The starting design was a 63-residue helical minibinder that sat with its first helix laid against a glutathione transferase from Chlorophyta, the green algae.

Target sequence: MAPKIVYFPVRGRAEVMKLAIAYGGEDFELELVNYEDMKKDTDAYKFGQCPRLIDGDVDMVQSNAICRYLARKYGLYGKSDAETNAVDEILEGVESLRTKYLTLVYQDKLADEPKAAYWKTHCDPESAAARNGGAHLAYLSRLLKRNSAGGGKALVGSDVTMADLQVFDIVDLHARIFGDELKAAYPDLIAFHEHIAGLPGIKEYLASPKRVAAVNGNNLG

Starting binder: GEKKKFTEKEAFGIIMNIIQEMGYPFDKKKLKALQQIAKEAAEKEIELSHGDIFDIVRKTYNS

Backbone model:
């Protein structure tokens, strides 16, 4: 049975798990979440939210927990404890930036002034505002460069991991709203993004009519 | 933004996503009103953008 994703009709927090399933060589089913189920079925919706994944006997919520499950299923979780720890670090680092991205898109409506401030604080490689002297994208670029085994094509080790899919998605989101500015600042992240986009399974998914067109529910980003 | 004809399920799915991401409280009366708007828009083949839907949700929660 193909994995089934229960979610809203947006890419949102379901996109990375779709990338993982596609890379794993499987198809997936999409089901629009039922309002009554989210409200009443506290066994299925333990935290009152979707996405939810149903994969045989596995039935779980929380997008990053789901991605960790899929990483185990498809062998995307590193080849050693050290690599697995690095995958987990990157998943949490990406989550930190994703919450800021969502605030910019939904609460700030991608307005010019908040968008410029967001770039300065979280994206600009020259930002002095960050405690560690870098923006979130600079942290990811540094990790990509420092992983010599990956050769600019993997965040952890020499093989594809869930870290790569998470970073692909967060770079994709930022490329959509910053365009050439991102490309100029992070040619390495853009090259990495193009590499992941070309991988078997992912390439087909990205070109598929199955990929939901709406990135966010307000169609910003 | 681009306007299109949403099915009721599509429109209400987007409404629920916006409610979740905005952190709006779970409110039966507001959700019933929003679902009715989605139903009527679909039945009357009213073209909406995602921005229109976003504005409708915000107005409902700020009224």
């Amino acid at each position: 049975m193909a994995p089934k994703i229960v979610y809203f009709p947006v890419r949102g927090r379901a996109e990375v798990m779709k990338l993982a399933i596609a890379y794993g060589g499987e198809d997936f089913e999409l089901e629009l979440v039922n309002y009554e189920d989210m409200k009443k079925d506290t066994d299925a919706y333990k935290f009152g939210q979707c996405p939810r994944l149903i994969d045989g006997d596995v039935d779980m919520v929380q997008s990053n927990a789901i991605c960790r499950y899929l990483a185990r299923k498809y062998g995307l979780y590193g080849k050693s404890d050290a690599e697995t720890n690095a995958v987990d670090e990157i998943l949490e680092g990406v989550e930190s930036l994703r919450t800021k991205y969502l605030t910019l898109v939904y609460q700030d409506k991608l307005a010019d002034e908040p968008k410029a401030a967001y770039w300065k604080t979280h994206c600009d490689p020259e930002s002095a505002a960050a405690r560690n002297g870098g923006a979130h994208l600079a942290y990811l670029s540094r990790l990509l460069k420092r992983n010599s085994a990956g050769g600019g094509k993997a965040l952890v080790g020499s093989d594809v991991t869930m870290a790569d899919l998470q970073v692909f998605d967060i770079v994709d989101l930022h490329a959509r709203i910053f365009g050439d500015e991102l490309k100029a600042a992070y040619p390495d992240l853009i090259a990495f993004h193009e590499h992941i986009a070309g991988l078997p399974g992912i390439k087909e998914y990205l070109a598929s009519p199955k990929r939901v067109a709406a990135v966010n529910g307000n169609n910003l980003g | 933004g681009e306007k299109k004809k949403f099915t009721e399920k599509e429109a209400f799915g987007i409404i629920m996503n916006i409610i979740q991401e905005m952190g709006y409280p779970f409110d039966k009366k507001k959700l019933k009103a929003l679902q009715q708007i989605a139903k009527e828009a679909a039945e009357k083949e009213i073209e909406l953008s995602h921005g229109d839907i976003f504005d409708i949700v915000r107005k409902t929660y700020n009224s």

Every structure and binding outcome here came from a structure prediction model, and nothing was measured in an assay.

On binder helix 1, Phe12 and Met16 rested against target Tyr35, while Met16, Asn17 and Gln20 gathered around target Phe8. Asn17 also hydrogen-bonded to target Tyr106 and the backbone of Gly217. Binder Phe26, in a loop, and Leu31, on helix 2, added cover for Tyr35. From helix 3, His50 and Phe54 met the target loop around Asn218.

The first variant, M16L+F26K+K28D+G51L, was predicted to destabilize the complex severely. It could not be placed reliably on the target. Two of the mutations altered hydrophobic side chains lying against target Tyr35, but the loss could not be assigned to any one change.

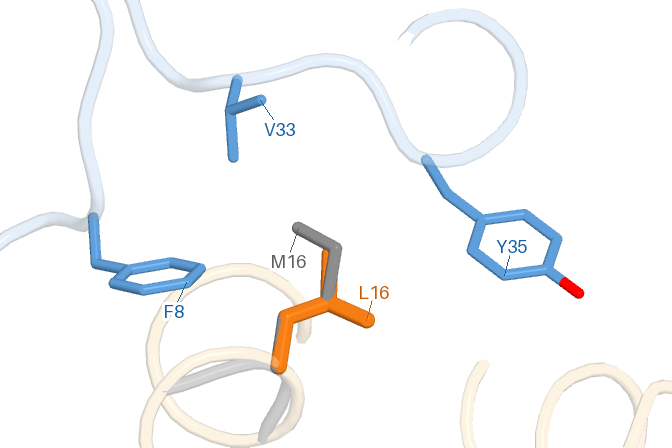
M16L overlaid on the earlier pose, with the old side chain gray, the new one orange, and target Phe8, Val33 and Tyr35 blue. Only one of the repeated predictions is pictured each time, with dashes for its possible hydrogen bonds; the text counts only contacts that most of the models share.

M16Y+N17M+Q20H+G51A also came out far behind the start in the prediction, with no dependable binding mode. Three binder residues around target Phe8 changed together, and methionine could not reproduce the hydrogen bonding of the Asn17 amide. Either disturbance may have mattered.

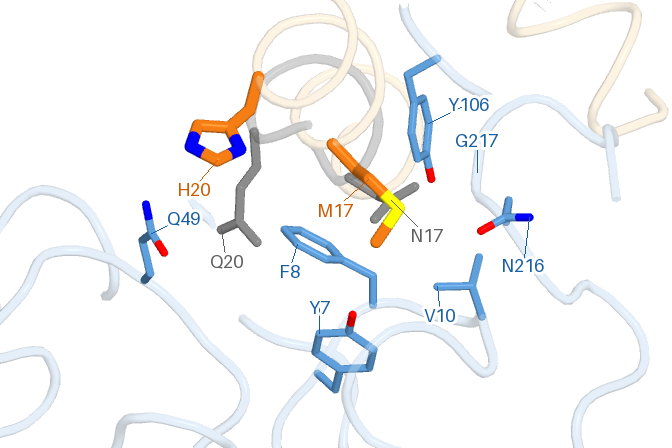
N17M and Q20H with target Phe8, Val10, Gln49, Tyr106 and Gly217.

With G13Y alone, predicted affinity decreased sharply. Gly13, on helix 1, had only grazed target Phe8 and Pro9, yet tyrosine there left the binder's placement uncertain. A glycine facing the target can permit a close approach, and the ring probably had no room.

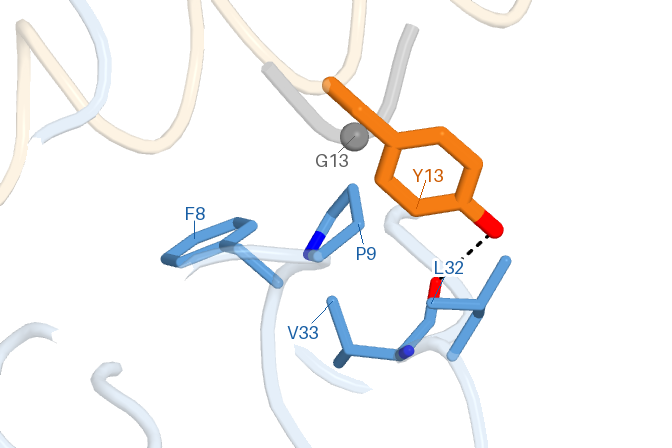
G13Y beside target Phe8, Pro9, Leu32 and Val33.

Q20E was predicted to destabilize the complex relative to the start. Gln20 had nestled against target Phe8 and Gln49, and the variant had no trustworthy pose. Glutamate has nearly the same shape as glutamine, so the likely cost was its charge or the loss of a hydrogen-bond donor.

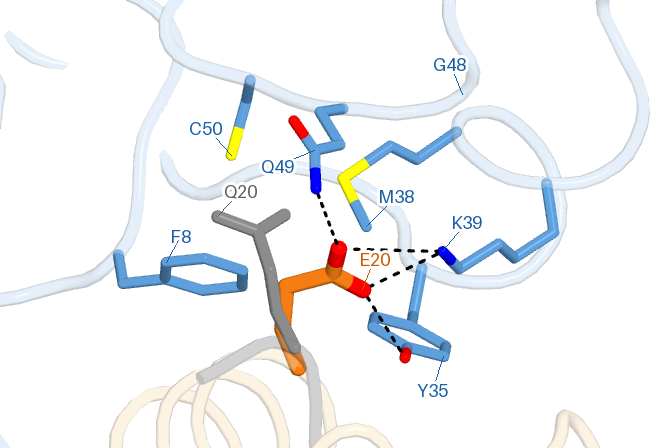
Q20E among target residues including Phe8, Gln49 and Cys50.

Predicted affinity for E10R+I18T+E21F+R58D fell far below that of the start. Binder Ile18 had leaned on target Gly217 and Glu21 on target Tyr106. The variant changed both and reversed two charges elsewhere, and its position was too uncertain to show which mattered.

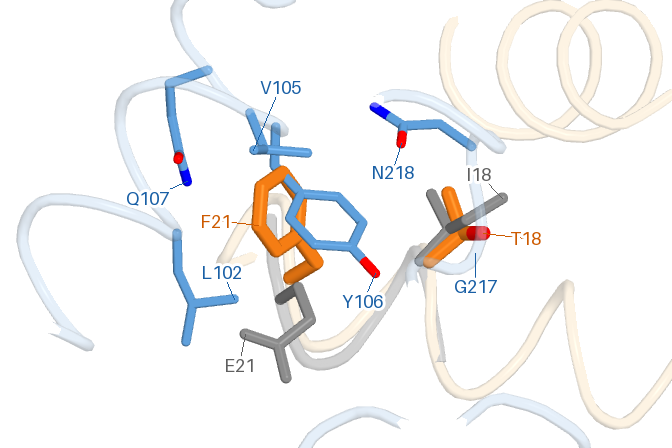
E21F and I18T overlaid on the earlier pose, near target Tyr106, Gln107 and Gly217.

K28D by itself was predicted to stabilize the complex greatly, and it became the best design so far. Lys28, on helix 2, had held a positive charge close to target Lys39. Aspartate formed a salt bridge with that lysine and a hydrogen bond to target Tyr35, apparently turning repulsion into attraction. The same mutation had been present in the first variant, where its companions masked its value.

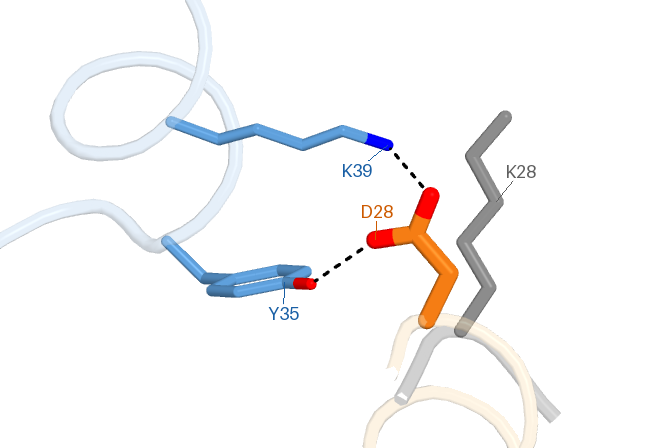
K28D with target Tyr35 and Lys39.

D28E, made on that new background, decreased predicted affinity. Glutamate kept the salt bridge to target Lys39 but lost the close packing against it and the hydrogen bond to target Tyr35. Charge alone seemed insufficient, with the shorter aspartate better placed to serve both partners.

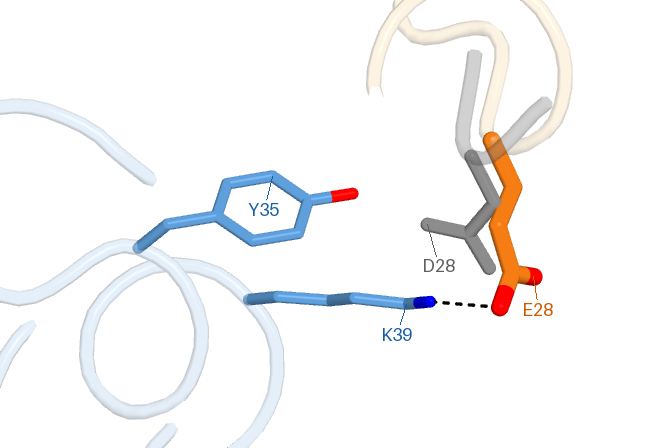
D28E with target Tyr35 and Lys39.

R58W came out behind the best design so far in the prediction. Arg58, on helix 3, sat near the like charge of target Lys109, and tryptophan removed that pairing without making any lasting contact. The contacts did not explain the loss, but relieving an apparent repulsion was no guarantee of improvement.

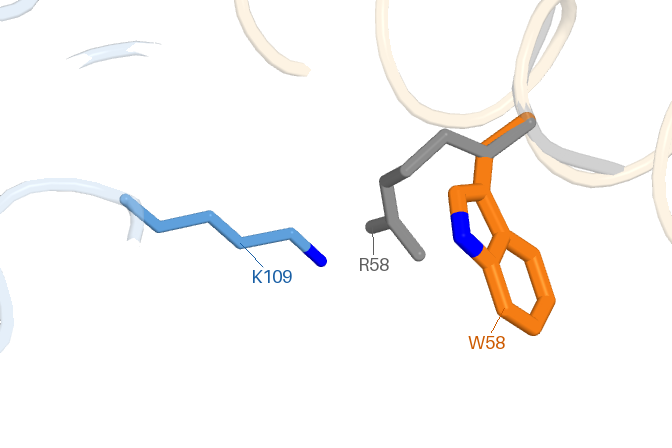
R58W near target Lys109.

G51L increased predicted affinity and was carried forward with K28D. At this helix 3 position, glycine and leucine both only brushed target Asn218, so no new contact accounted for the gain. Leucine favors helices much more than glycine does and may have steadied the binder itself.

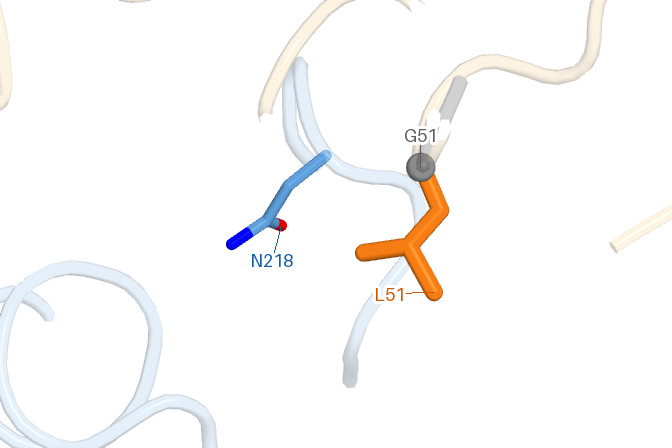
G51L near target Asn218.

In the prediction, M22Q fell behind the design carrying K28D+G51L. Met22, on helix 1, had lain against target Tyr106 and Gln107. Glutamine stayed against Tyr106 and hydrogen-bonded to its backbone and to Gln107. A polar group must shed water to make such bonds, and here they may not have repaid that cost.

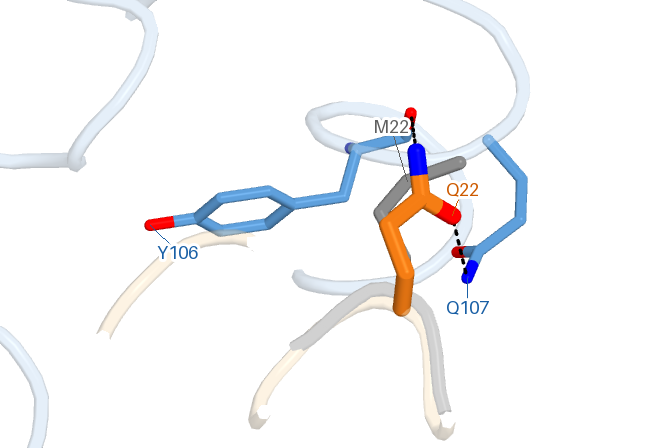
M22Q with target Tyr106 and Gln107.

E21R was predicted to destabilize the complex strongly. Binder Glu21 had rested on target Tyr106, and with arginine no convincing arrangement emerged. The longer, oppositely charged side chain may have fitted poorly beside that ring.

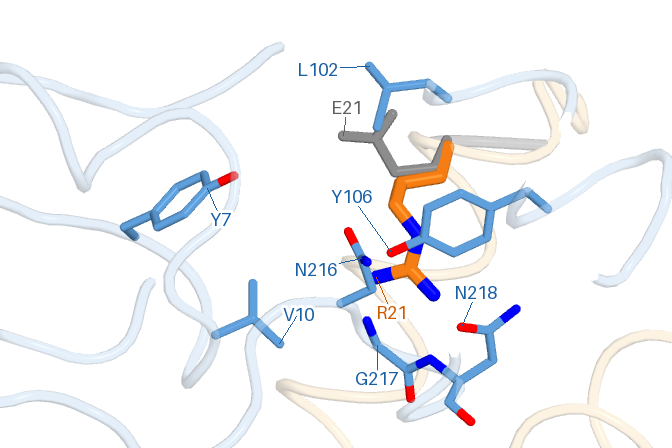
E21R overlaid on the earlier pose, near target Val10, Leu102, Tyr106 and Gly217.

F26L left predicted affinity essentially unchanged and was not kept. Phenylalanine in this binder loop had touched target Tyr35 and Met38, whereas leucine reached only Tyr35. The aromatic ring and its Met38 contact therefore appeared dispensable.

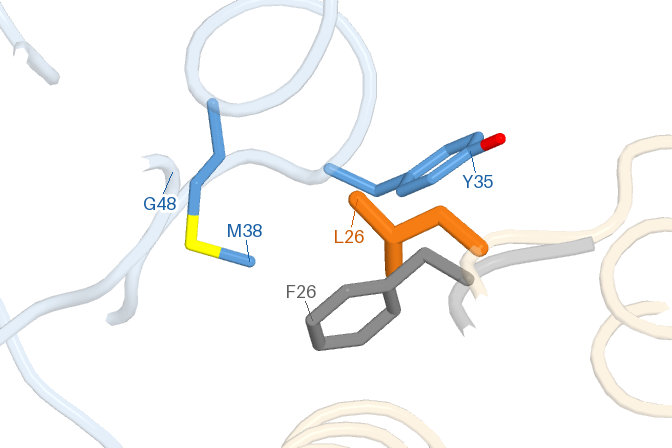
F26L with target Tyr35, Met38 and Gly48.

M16D caused a steep decrease in predicted affinity. Binder Met16 had occupied a hydrophobic patch formed by target Phe8, Val33 and Tyr35, and the variant had no reliable placement. Aspartate was probably too short to fill the patch and too costly to bury as a charge.

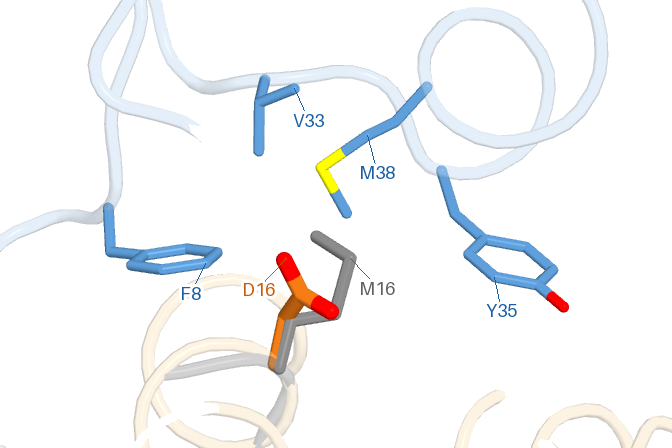
M16D overlaid on the earlier pose, with target Phe8, Val33, Tyr35 and Met38.

E8K+D28K+H50Y+R58K came out behind in the prediction. Binder position 8 still made no steady contact, Tyr50 met the same target loop residues as histidine had, and Lys58 only skimmed target Lys109. Restoring Lys28 removed the bonds to target Lys39 and Tyr35. That was the likeliest cause, given the earlier single mutation, although this variant did not isolate it.

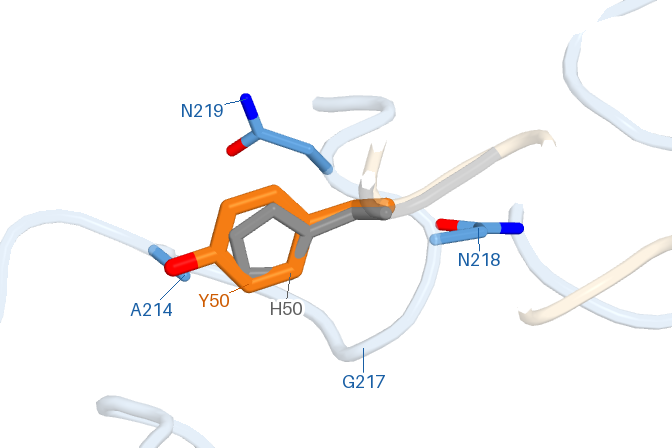
H50Y against target Ala214, Gly217, Asn218 and Asn219.

For K9I+F12H+M16F+F54I, predicted affinity decreased greatly, and no credible pose remained. The original residues had touched target Leu32, the Phe8 and Tyr35 patch, and the region around Tyr106. With so much of the interface altered, their separate effects could not be told apart.

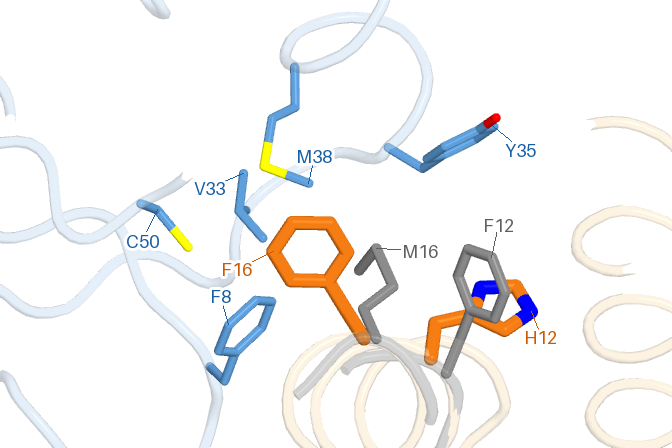
M16F and F12H overlaid on the earlier pose, near target Phe8, Val33 and Tyr35.

M16L+F26L+L31I+F54Y was predicted to stabilize the complex, and all four mutations joined the best design so far. Binder Leu16 still met target Phe8 and Tyr35, though no longer Val33, and Ile31 stayed on Tyr35. Leu26 withdrew from Tyr35 and Met38 to a glancing contact with target Gly48. Tyr54 kept phenylalanine's packing against target Tyr106, Lys109 and Asn218 and added a hydrogen bond to the Tyr106 backbone.

That bond was a plausible source of the gain, but F54Y was never tried alone. The gain also came despite two new like-charge pairings, binder Asp28 near target Glu36 and binder Lys32 near target Lys39.

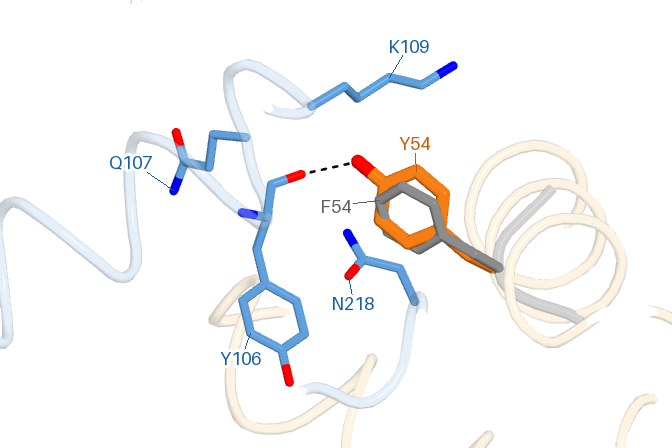
F54Y with target Tyr106, Gln107, Lys109 and Asn218.

F12M+Q20M+E21F+Y54L landed far behind that design in the prediction. Binder Met20 and Phe21 picked up contacts with target Met38 and Leu102, respectively, but the hydrogen bond from Gln20 to the backbone of target Cys50 disappeared. Met12 and Leu54 lost the steady contacts of their aromatic predecessors. Unchanged residues shifted too, with binder Ile14, Asn17 and Met22 giving up some packing while Glu10 and His50 gained contacts. The new interactions apparently could not replace the old ones.

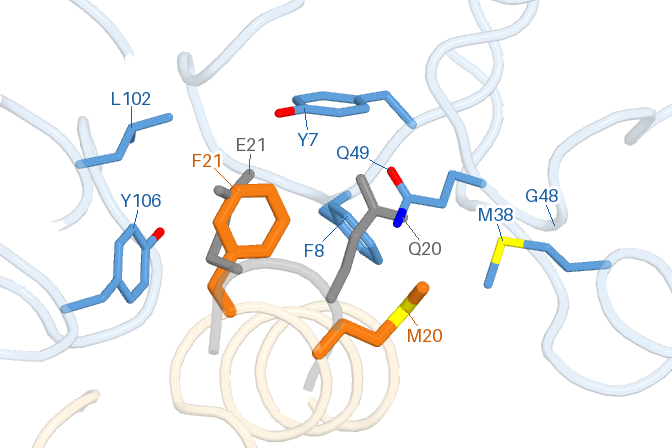
Q20M and E21F with target Phe8, Met38, Gln49, Leu102 and Tyr106.

E10A came out about level in the prediction and was not adopted. Glu10, on helix 1, had scarcely reached target Pro9, and alanine made only faint contact with Pro9 and Leu32, as expected of a peripheral position.

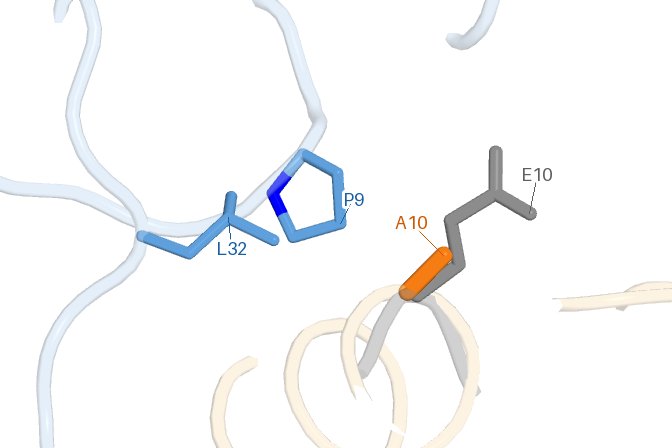
E10A near target Pro9 and Leu32.

The best design overall carried M16L+F26L+K28D+L31I+G51L+F54Y. It came out far ahead of the start in the prediction, with a confidently modelled interface.

Final binder: GEKKKFTEKEAFGIILNIIQEMGYPLDDKKIKALQQIAKEAAEKEIELSHLDIYDIVRKTYNS

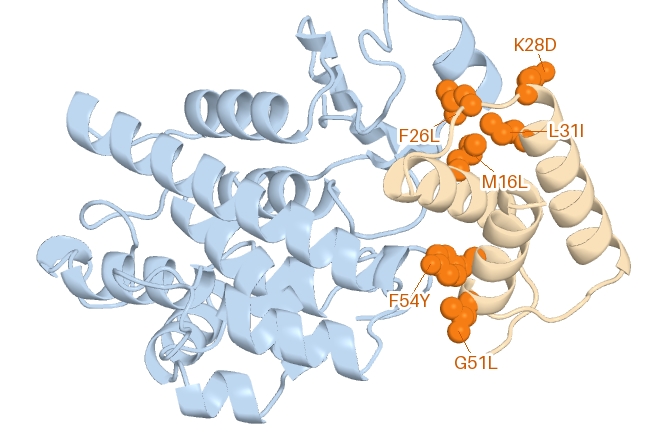
The final complex, with the target pale blue, the binder pale orange and side chains that differ from the start as orange spheres.

The predictions favored a binder that covered target Phe8 and Tyr35 with hydrophobic side chains, here Phe12, leucine or methionine at 16, and isoleucine or leucine at 31. Neutral amides at binder positions 17 and 20 supplied hydrogen bonds. The clearest preference was for aspartate at 28, which engaged both Lys39 and Tyr35 of the target. Around target Tyr106 and the Gly217 loop, the favored design used Glu21, Met22, His50 and an aromatic residue at 54, with leucine preferred over glycine at 51.

The predictions disfavored a bulky ring at binder position 13, negative charge at 16 or 20, positive charge at 21 or 28, a polar amide at 22 and tryptophan at 58. Positions 10 and 26 tolerated smaller side chains. Across the series, an added contact counted for little when it displaced chemistry that already suited the site.